The target was UPF0250 protein EDC56_1806, from Gammaproteobacteria.

Target sequence: MSKAPQDPPKIEFPCDYLIKVIGDAEHDFPVVVCEVMAKHDESFDGQFTVRNSGKGTFASVNVTITATGEIQLAAIHADLQATGRVRMVI

Starting nanobody, numbered sequentially along its chain: EVQLVESGGGVVQPGGSLRLSCAASGFTFSDYIMEWVRQAPGKGPEWVSSISARVNVTLYADSVKGRFTISRDNSKNTLYLQMNSLRPEDTALYYCARGFSVLNPDGDSEYKYSSQGTLVTVSS

Modelled complex:
């Protein structure tokens, strides 16, 4: 049994990368999220799922992108935050 | 100045169809999410549909899913709403709105609504 307990798993790019974006349950929130993804992933096809919180005040938008590197992912996170609509990105 | 001018409203029988248009000027139309909103007599505004700027994503209120189709023609700066299988409860004043833009962080990203709208009456 051999492990490398100090090293986190490496992400090999490009890969399919699931992003969960949580924010206020506004009617346009999924489209806003998709616009950010389309800016950073030329292959993004606009597919998403959405789940509202039990009280309906928050929504989780799940999208899968083609991730090409950590610089791209950081830019996605920055643009999501800049919308002022996002509470959490997982 | 942002200007949004709707047309295509009218009187139609239940089960009928109408196509609404919204001519846009005073902003870079292709950069903005666009929306349709309606207001029935004696009721508050109700969101109907949204369409993305960059990717072909559309959203609909549950009350219109399967019957209404939002579309846009960026070369004509025009937003459309195809309304099929119309019901009396679709009777309302329909407005288009310029929504959010992710490409213009220094610009005006506040929603802008038409001041006029186009009236749709569904009556037998």
């Amino acid at each position: 049994m051999s492990k490398a307990p100090q090293d986190p798993p490496k992400i090999e790019f490009p890969c399919d990368y699931l992003i969960k974006v949580i924010g206020d349950a506004e009617h346009d929130f999924p489209v806003v999220v998709c616009e950010v993804m389309a800016k950073h992933d030329e292959s993004f096809d606009g597919q998403f799922t959405v789940r509202n919180s039990g009280k309906g005040t928050f929504a989780s938008v799940n999208v899968t992108i083609t991730a090409t590197g950590e610089i791209q992912l950081a830019a996605i996170h920055a643009d999501l935050q800049a919308t002022g609509r996002v509470r959490m990105v997982i | 100045e942002v200007q949004l001018v709707e047309s295509g409203g009218g009187v139609v029988q239940p089960g009928g169809s109408l196509r609404l248009s919204c001519a846009a000027s005073g902003f870079t139309f292709s950069d903005y999410i666009m929306e349709w909103v309606r207001q029935a007599p004696g009721k508050g505004p109700e969101w109907v549909s949204s369409i993305s700027a960059r990717v072909n994503v559309t959203l609909y209120a549950d009350s219109v899913k399967g019957r209404f189709t939002i579309s846009r023609d960026n070369s004509k700066n025009t937003l459309y709403l195809q309304m099929n299988s119309l019901r009396p409860e679709d009777t309302a004043l329909y407005y288009c709105a310029r929504g959010f833009s992710v490409l213009n962080p220094d610009g005006d990203s506040e929603y802008k609504y038409s001041s006029q709208g186009t009236l749709v009456t569904v009556s037998s």

All structures and effects here were computed, not measured, and each outcome reflects a model's assessment of the predicted interface.

The first change evaluated was I33Y, and the resulting binder was predicted to hold the target about as tightly as the starting design. Binder I33 had rested against target V31, V32 and E35. The tyrosine kept both valines and traded E35 for a hydrogen bond to target D28, while binder S52, R54 and F100 lost contacts. Gains and losses may have cancelled, and the start remained the template, the best design so far.

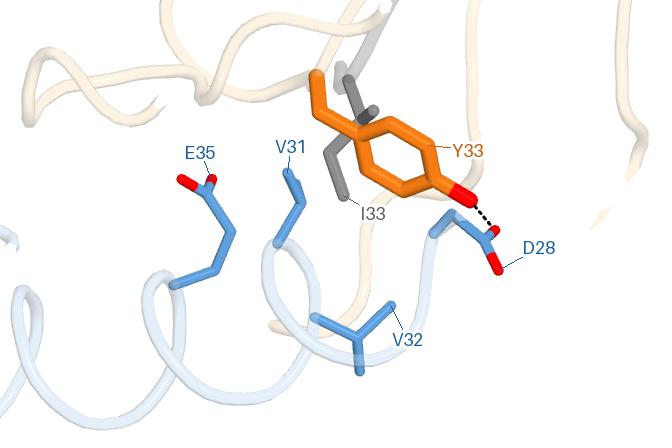
I33Y beside target D28, V31, V32 and E35, with the old side chain gray, the new one orange and target residues blue. These views use one predicted model apiece and draw its polar contacts as dashes; only those that persist from model to model count as bonds in the text.

Owing to S52R, the modelled complex weakened. The small binder serine had sat against target E35, and with arginine the binder could not be placed reliably. A positive charge might seem a good partner for that glutamate, but there was probably too little room for so long a side chain.

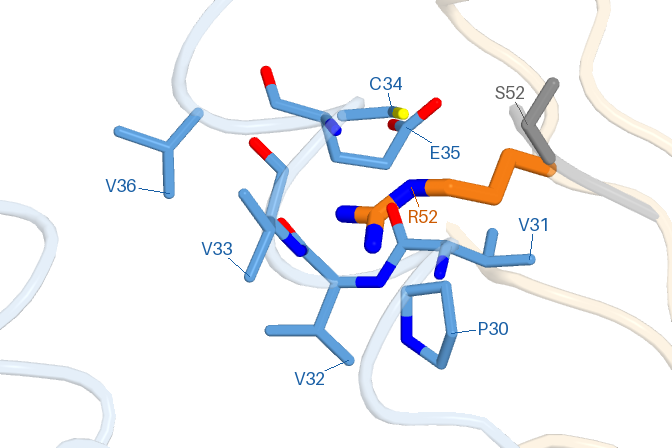
S52R laid onto the earlier design's pose, with target P30 through V36.

The Y111F variant's predicted affinity was maintained, and the template stayed as it was. Removing the hydroxyl cost the hydrogen bond to target D28, and binder E35 also lost its bond to target H27. Either those bonds mattered little or new packing, including binder R54 against target A38, made up for them.

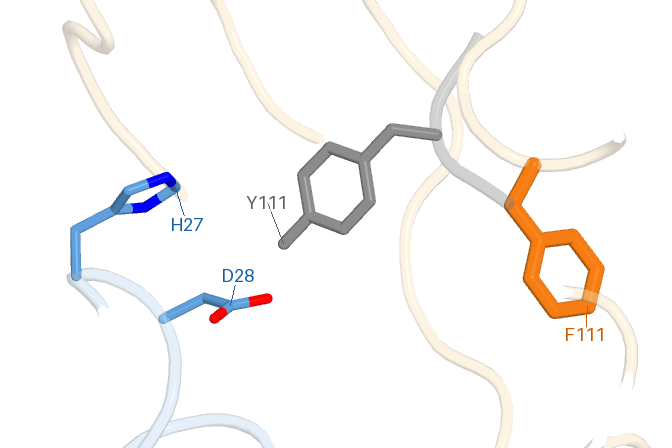
Y111F with target H27 and D28.

With A53K made, binding was expected to be poorer. Binder A53 had formed a backbone hydrogen bond to target E35, whereas the lysine variant had no dependable binding position. A long side chain may have hindered the close approach that such a bond needs.

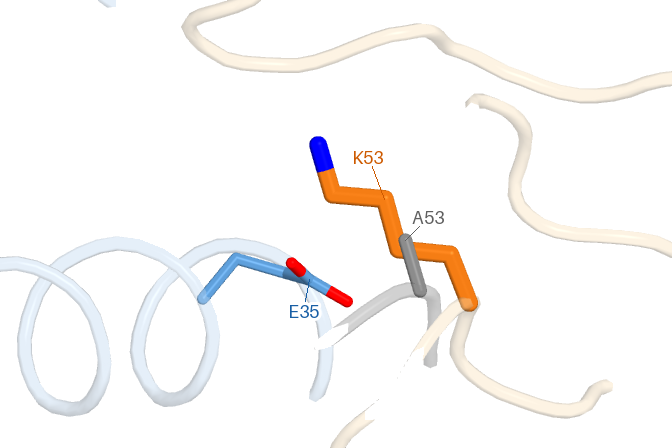
A53K with target E35.

The V57T variant engaged the target less strongly in the model than the template did. Binder V57 had lain against target C34, G46 and F48, a largely nonpolar patch. Threonine has nearly the same shape but replaces a methyl with a hydroxyl, which may have been costly to bury, though the variant's placement was too uncertain to show this.

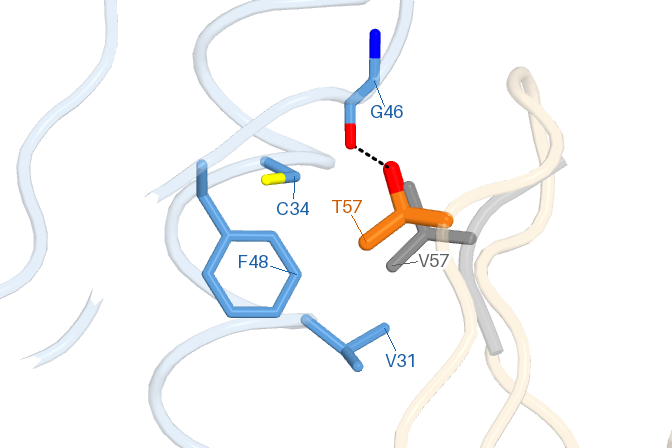
V57T with target V31, C34, G46 and F48.

I counted E110R a winner for predicted binding, and it entered the template. Neither side chain touched the target consistently, so direct contacts did not explain the gain. Elsewhere, binder V102 picked up target V36 and K39 and binder P105 reached target A82, while binder S52 and L59 each lost a contact. Reversing the charge may have suited a site rich in acidic residues.

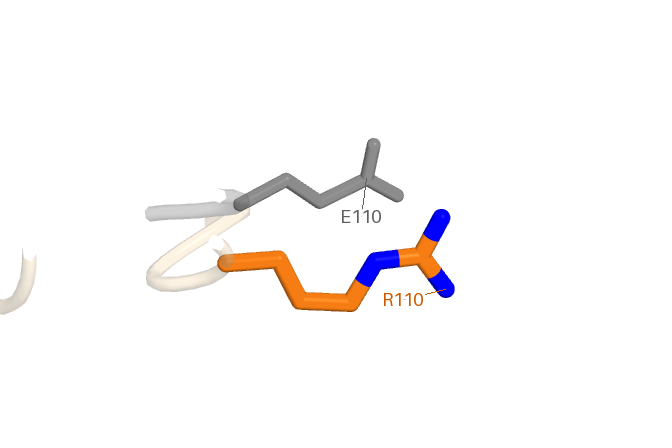
E110R, with no target residue close enough to be drawn.

The next step tested V55N, and the result was a looser predicted binder than the template. Binder V55 had covered target A38, and the asparagine variant gave no trustworthy arrangement of the two chains. A polar amide was probably a poor substitute for valine against an alanine methyl group.

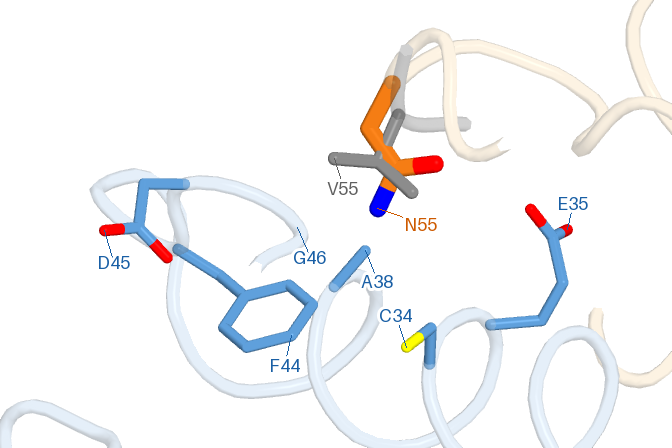
V55N with target C34, E35, A38, F44, D45 and G46.

Through G107P, the computed complex strengthened greatly, and the change was carried forward. The glycine had made no lasting contact, but proline settled against target T83 and G84. Binder R110 gained a salt bridge to target E26, binder V57 exchanged target F48 for V31, and binder L59 regained F48. Proline restricts the backbone where glycine leaves it free, so it may have both added a packing surface and held the loop in a useful shape.

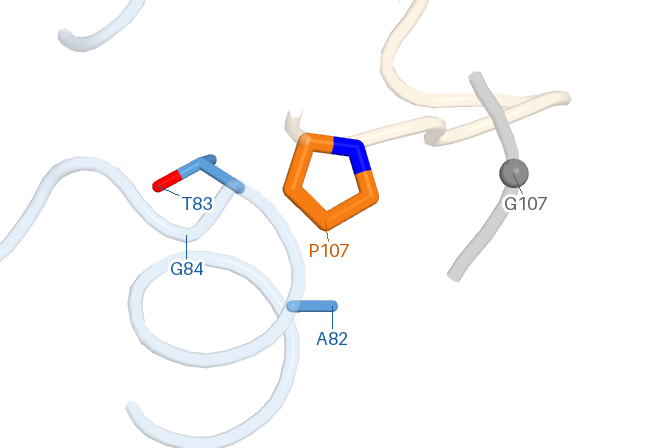
G107P with target A82, T83 and G84, the old binder laid onto the new pose.

The V102P variant's predicted affinity decreased. Binder V102 had touched target V36, K39 and D79. Proline kept the first two but met target E35 in place of D79, and binder V55 came off target A38. Several new contacts elsewhere did not compensate, perhaps because the ring fitted this spot less well than a branched side chain.

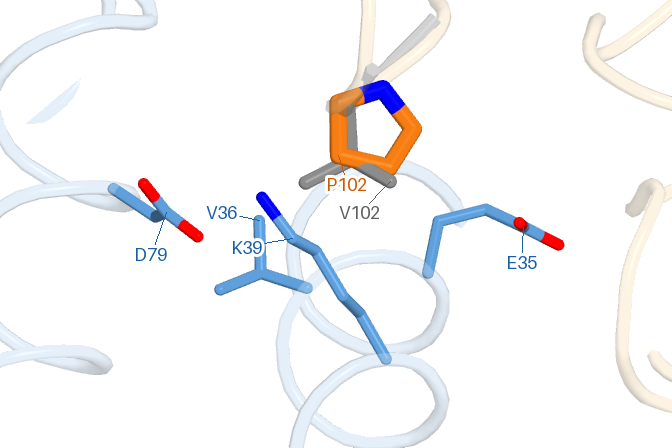
V102P with target E35, V36, K39 and D79.

Once A53Q was made, binding was expected to be far poorer. Glutamine kept the backbone hydrogen bond to target E35 and added packing against it. However, binder I33 lost that glutamate, and binder R54 and V102 both lost their packing against target K39. The extra bulk seemed to gain a local contact at its neighbours' expense.

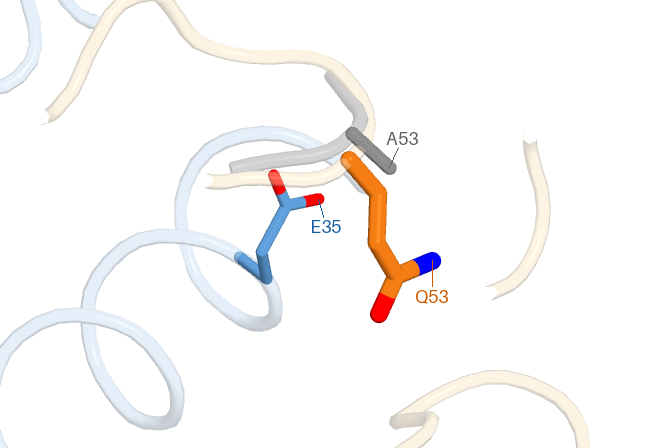
A53Q with target E35.

The F100L variant was modelled as engaging the target less strongly than the template did. The binder's phenylalanine had spanned target V32 and T83, whereas leucine reached only V32. Binder S52 and R54 each gained a contact, but these apparently could not replace the reach of the aromatic ring.

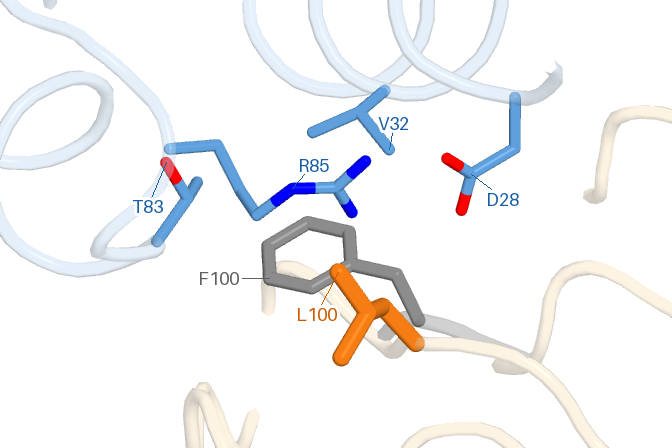
F100L with target D28, V32, T83 and R85.

I rated the binder change E35D neutral for predicted binding, and it was not kept. Glutamate and aspartate both left a negative charge near target D28, so shortening the side chain presumably did little to relieve any repulsion. Binder R110 gained packing against target E26, while binder V57 and P107 each shed a contact.

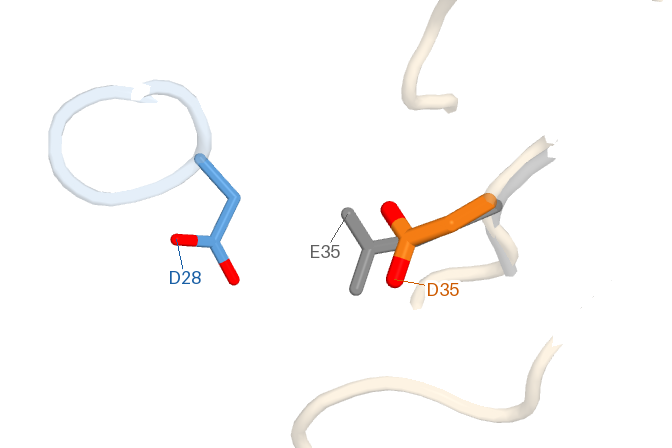
Binder E35D with target D28.

A53K was evaluated again, now alongside R110 and P107, and the resulting binder was predicted to be far looser than the template. As before, an alanine with a backbone hydrogen bond to target E35 gave way to a variant that could not be positioned with confidence. Together with A53Q, this suggested a size limit that a complementary charge could not overcome.

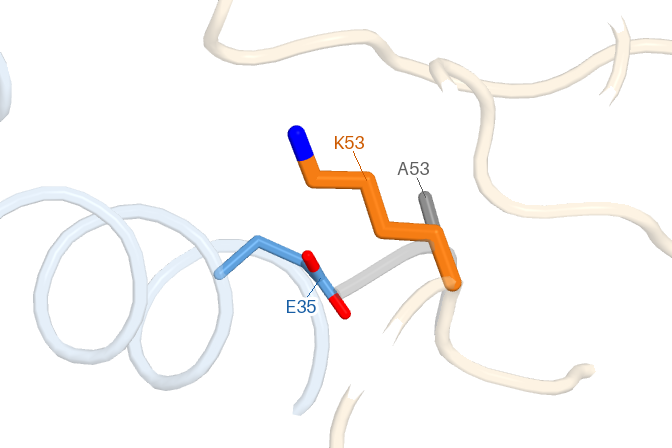
A53K with target E35.

As a result of S52A, the modelled complex strengthened, and this variant became the template. The serine had only grazed target V31 and E35. Alanine packed against that glutamate, and binder V55 gained contact with target C34. Given the earlier arginine result, the position appeared to favor a small side chain, and dropping the hydroxyl may have allowed a snugger fit.

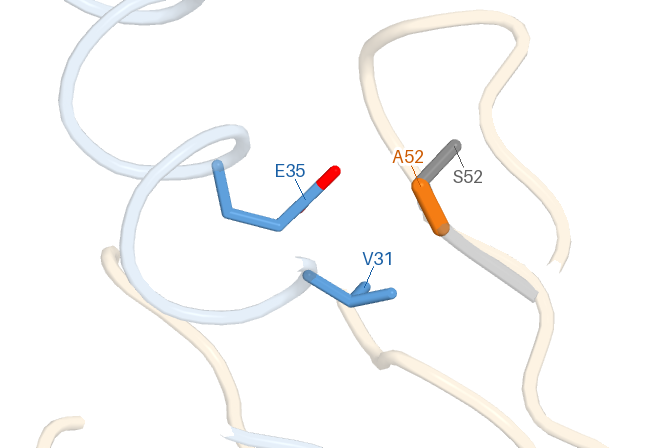
S52A with target V31 and E35.

The V102E variant's computed affinity fell sharply. Glutamate still lay against target V36 and K39 and even formed a salt bridge with the lysine, but it also brought its charge close to target D79. Binder L103 lost target K39, and binder P107 lost target G84. Repulsion and the cost of partly burying a charge probably outweighed the new ion pair.

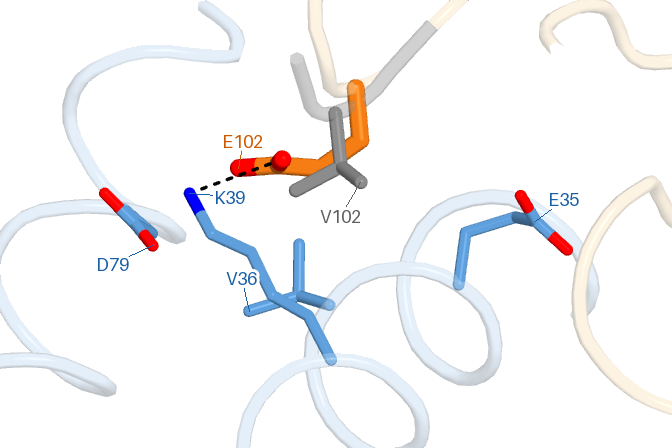
V102E with target E35, V36, K39 and D79.

With L59I in place, binding was expected to be comparable, and the template kept its leucine. Binder L59 had contacted target P30, V31 and F48, while isoleucine retained only V31. The other two contacts therefore looked dispensable, at least while a nonpolar side chain still covered the valine.

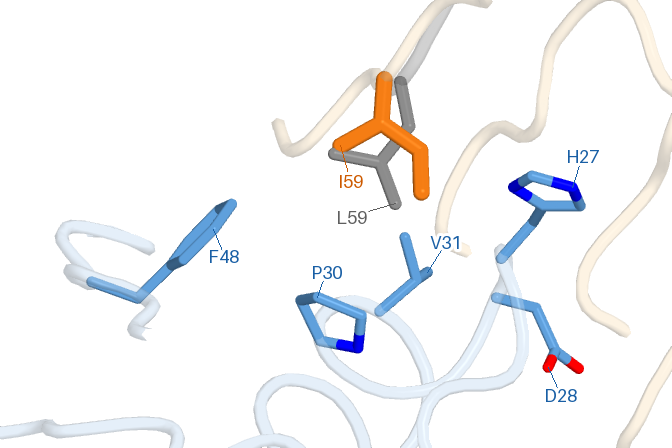
L59I with target H27, D28, P30, V31 and F48.

The P107V variant engaged the target far less strongly in the prediction than the template did. Proline had sat against target T83 and G84, but valine found no stable contact, and binder R110 lost a salt bridge to target D28. Since neither glycine nor valine matched proline, the benefit probably came from its ring and backbone constraint more than from nonpolar character alone.

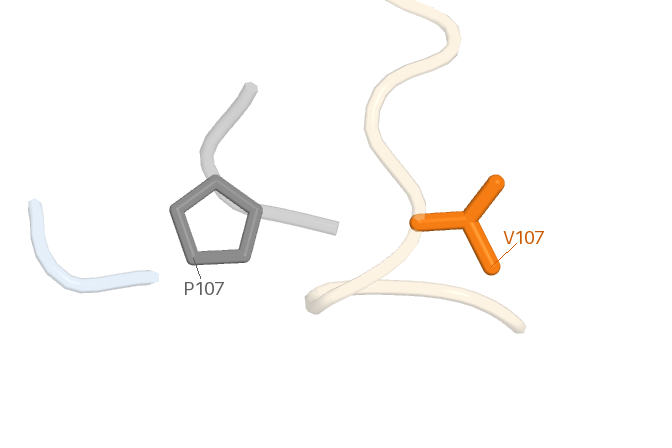
P107V, the old binder laid onto the new pose, with no target residue near enough to be drawn.

I judged V102H a heavy loser for predicted binding. Of the valine's target partners V36, K39 and D79, histidine kept only K39, and binder L103, P105 and P107 all lost contacts. The larger, more polar ring may have unseated that stretch of loop. Gains elsewhere, including a salt bridge from binder R54 to target E35, did not offset the loss.

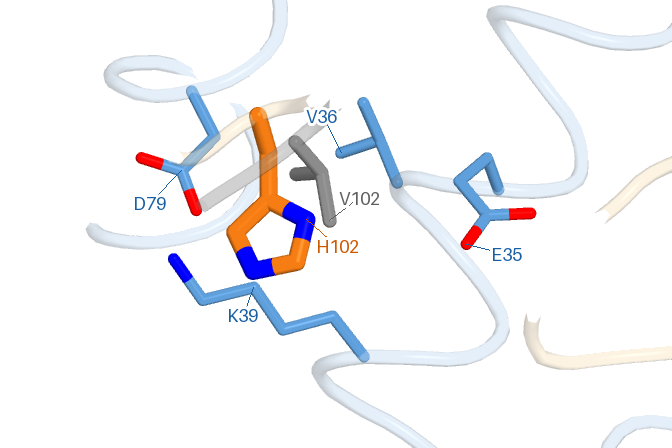
V102H with target E35, V36, K39 and D79.

I33Y was evaluated again on the updated template, and this time the binder was predicted to be far looser. Tyrosine once more kept target V31 and V32, gave up target E35 and hydrogen-bonded to target D28, so its contacts did not explain the different outcome. It may have interfered with binder R110, which by then also engaged D28. A change tolerated in one background was evidently not safe in another.

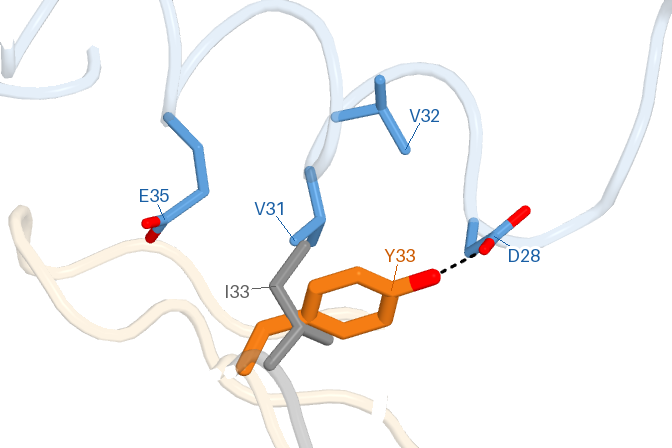
I33Y with target D28, V31, V32 and E35.

The best design overall carried E110R, G107P and S52A, and it was predicted to bind far better than the start.

Final sequence: EVQLVESGGGVVQPGGSLRLSCAASGFTFSDYIMEWVRQAPGKGPEWVSSIAARVNVTLYADSVKGRFTISRDNSKNTLYLQMNSLRPEDTALYYCARGFSVLNPDPDSRYKYSSQGTLVTVSS

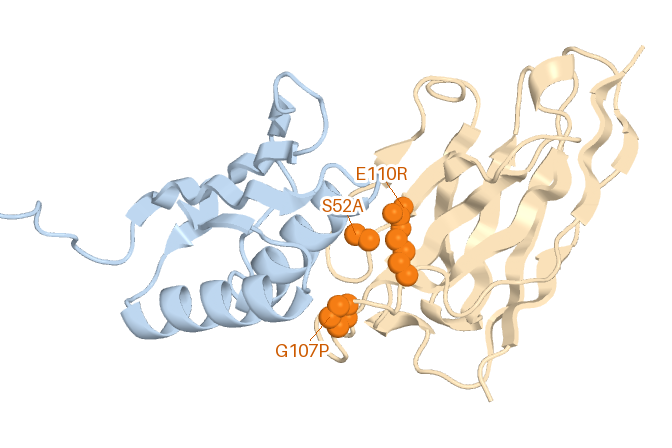
The whole final complex, with the target pale blue, the binder pale orange and the side chains that differ from the start as orange spheres.

The predictions favored a binder that covered the target's helical face from P30 to K39 with closely fitted, mostly nonpolar side chains. On the binder, that meant isoleucine at 33 over target V31, V32 and E35, valines at 55 and 57 around target C34 and A38, and phenylalanine at 100 bridging target V32 and T83. Alanines did best at binder 52 and 53, where A53 and R54 made backbone hydrogen bonds to target E35. Valine at binder 102, against target V36, K39 and D79, outperformed every replacement tried. Further along that loop, the predictions favored proline at 107 against target T83 and G84, and arginine at 110, which ended up paired with target E26 and D28.

The changes to avoid, by the same predictions, were long side chains at binder 52 or 53, polar ones at 55 or 57, leucine at 100, proline, glutamate or histidine at 102, loss of the proline at 107, and tyrosine at 33 in the final background. Binder E35D, L59I and Y111F were tolerated where tested but brought no gain. Across the series, an added hydrogen bond or salt bridge did not improve predicted binding when it came at the cost of the surrounding fit.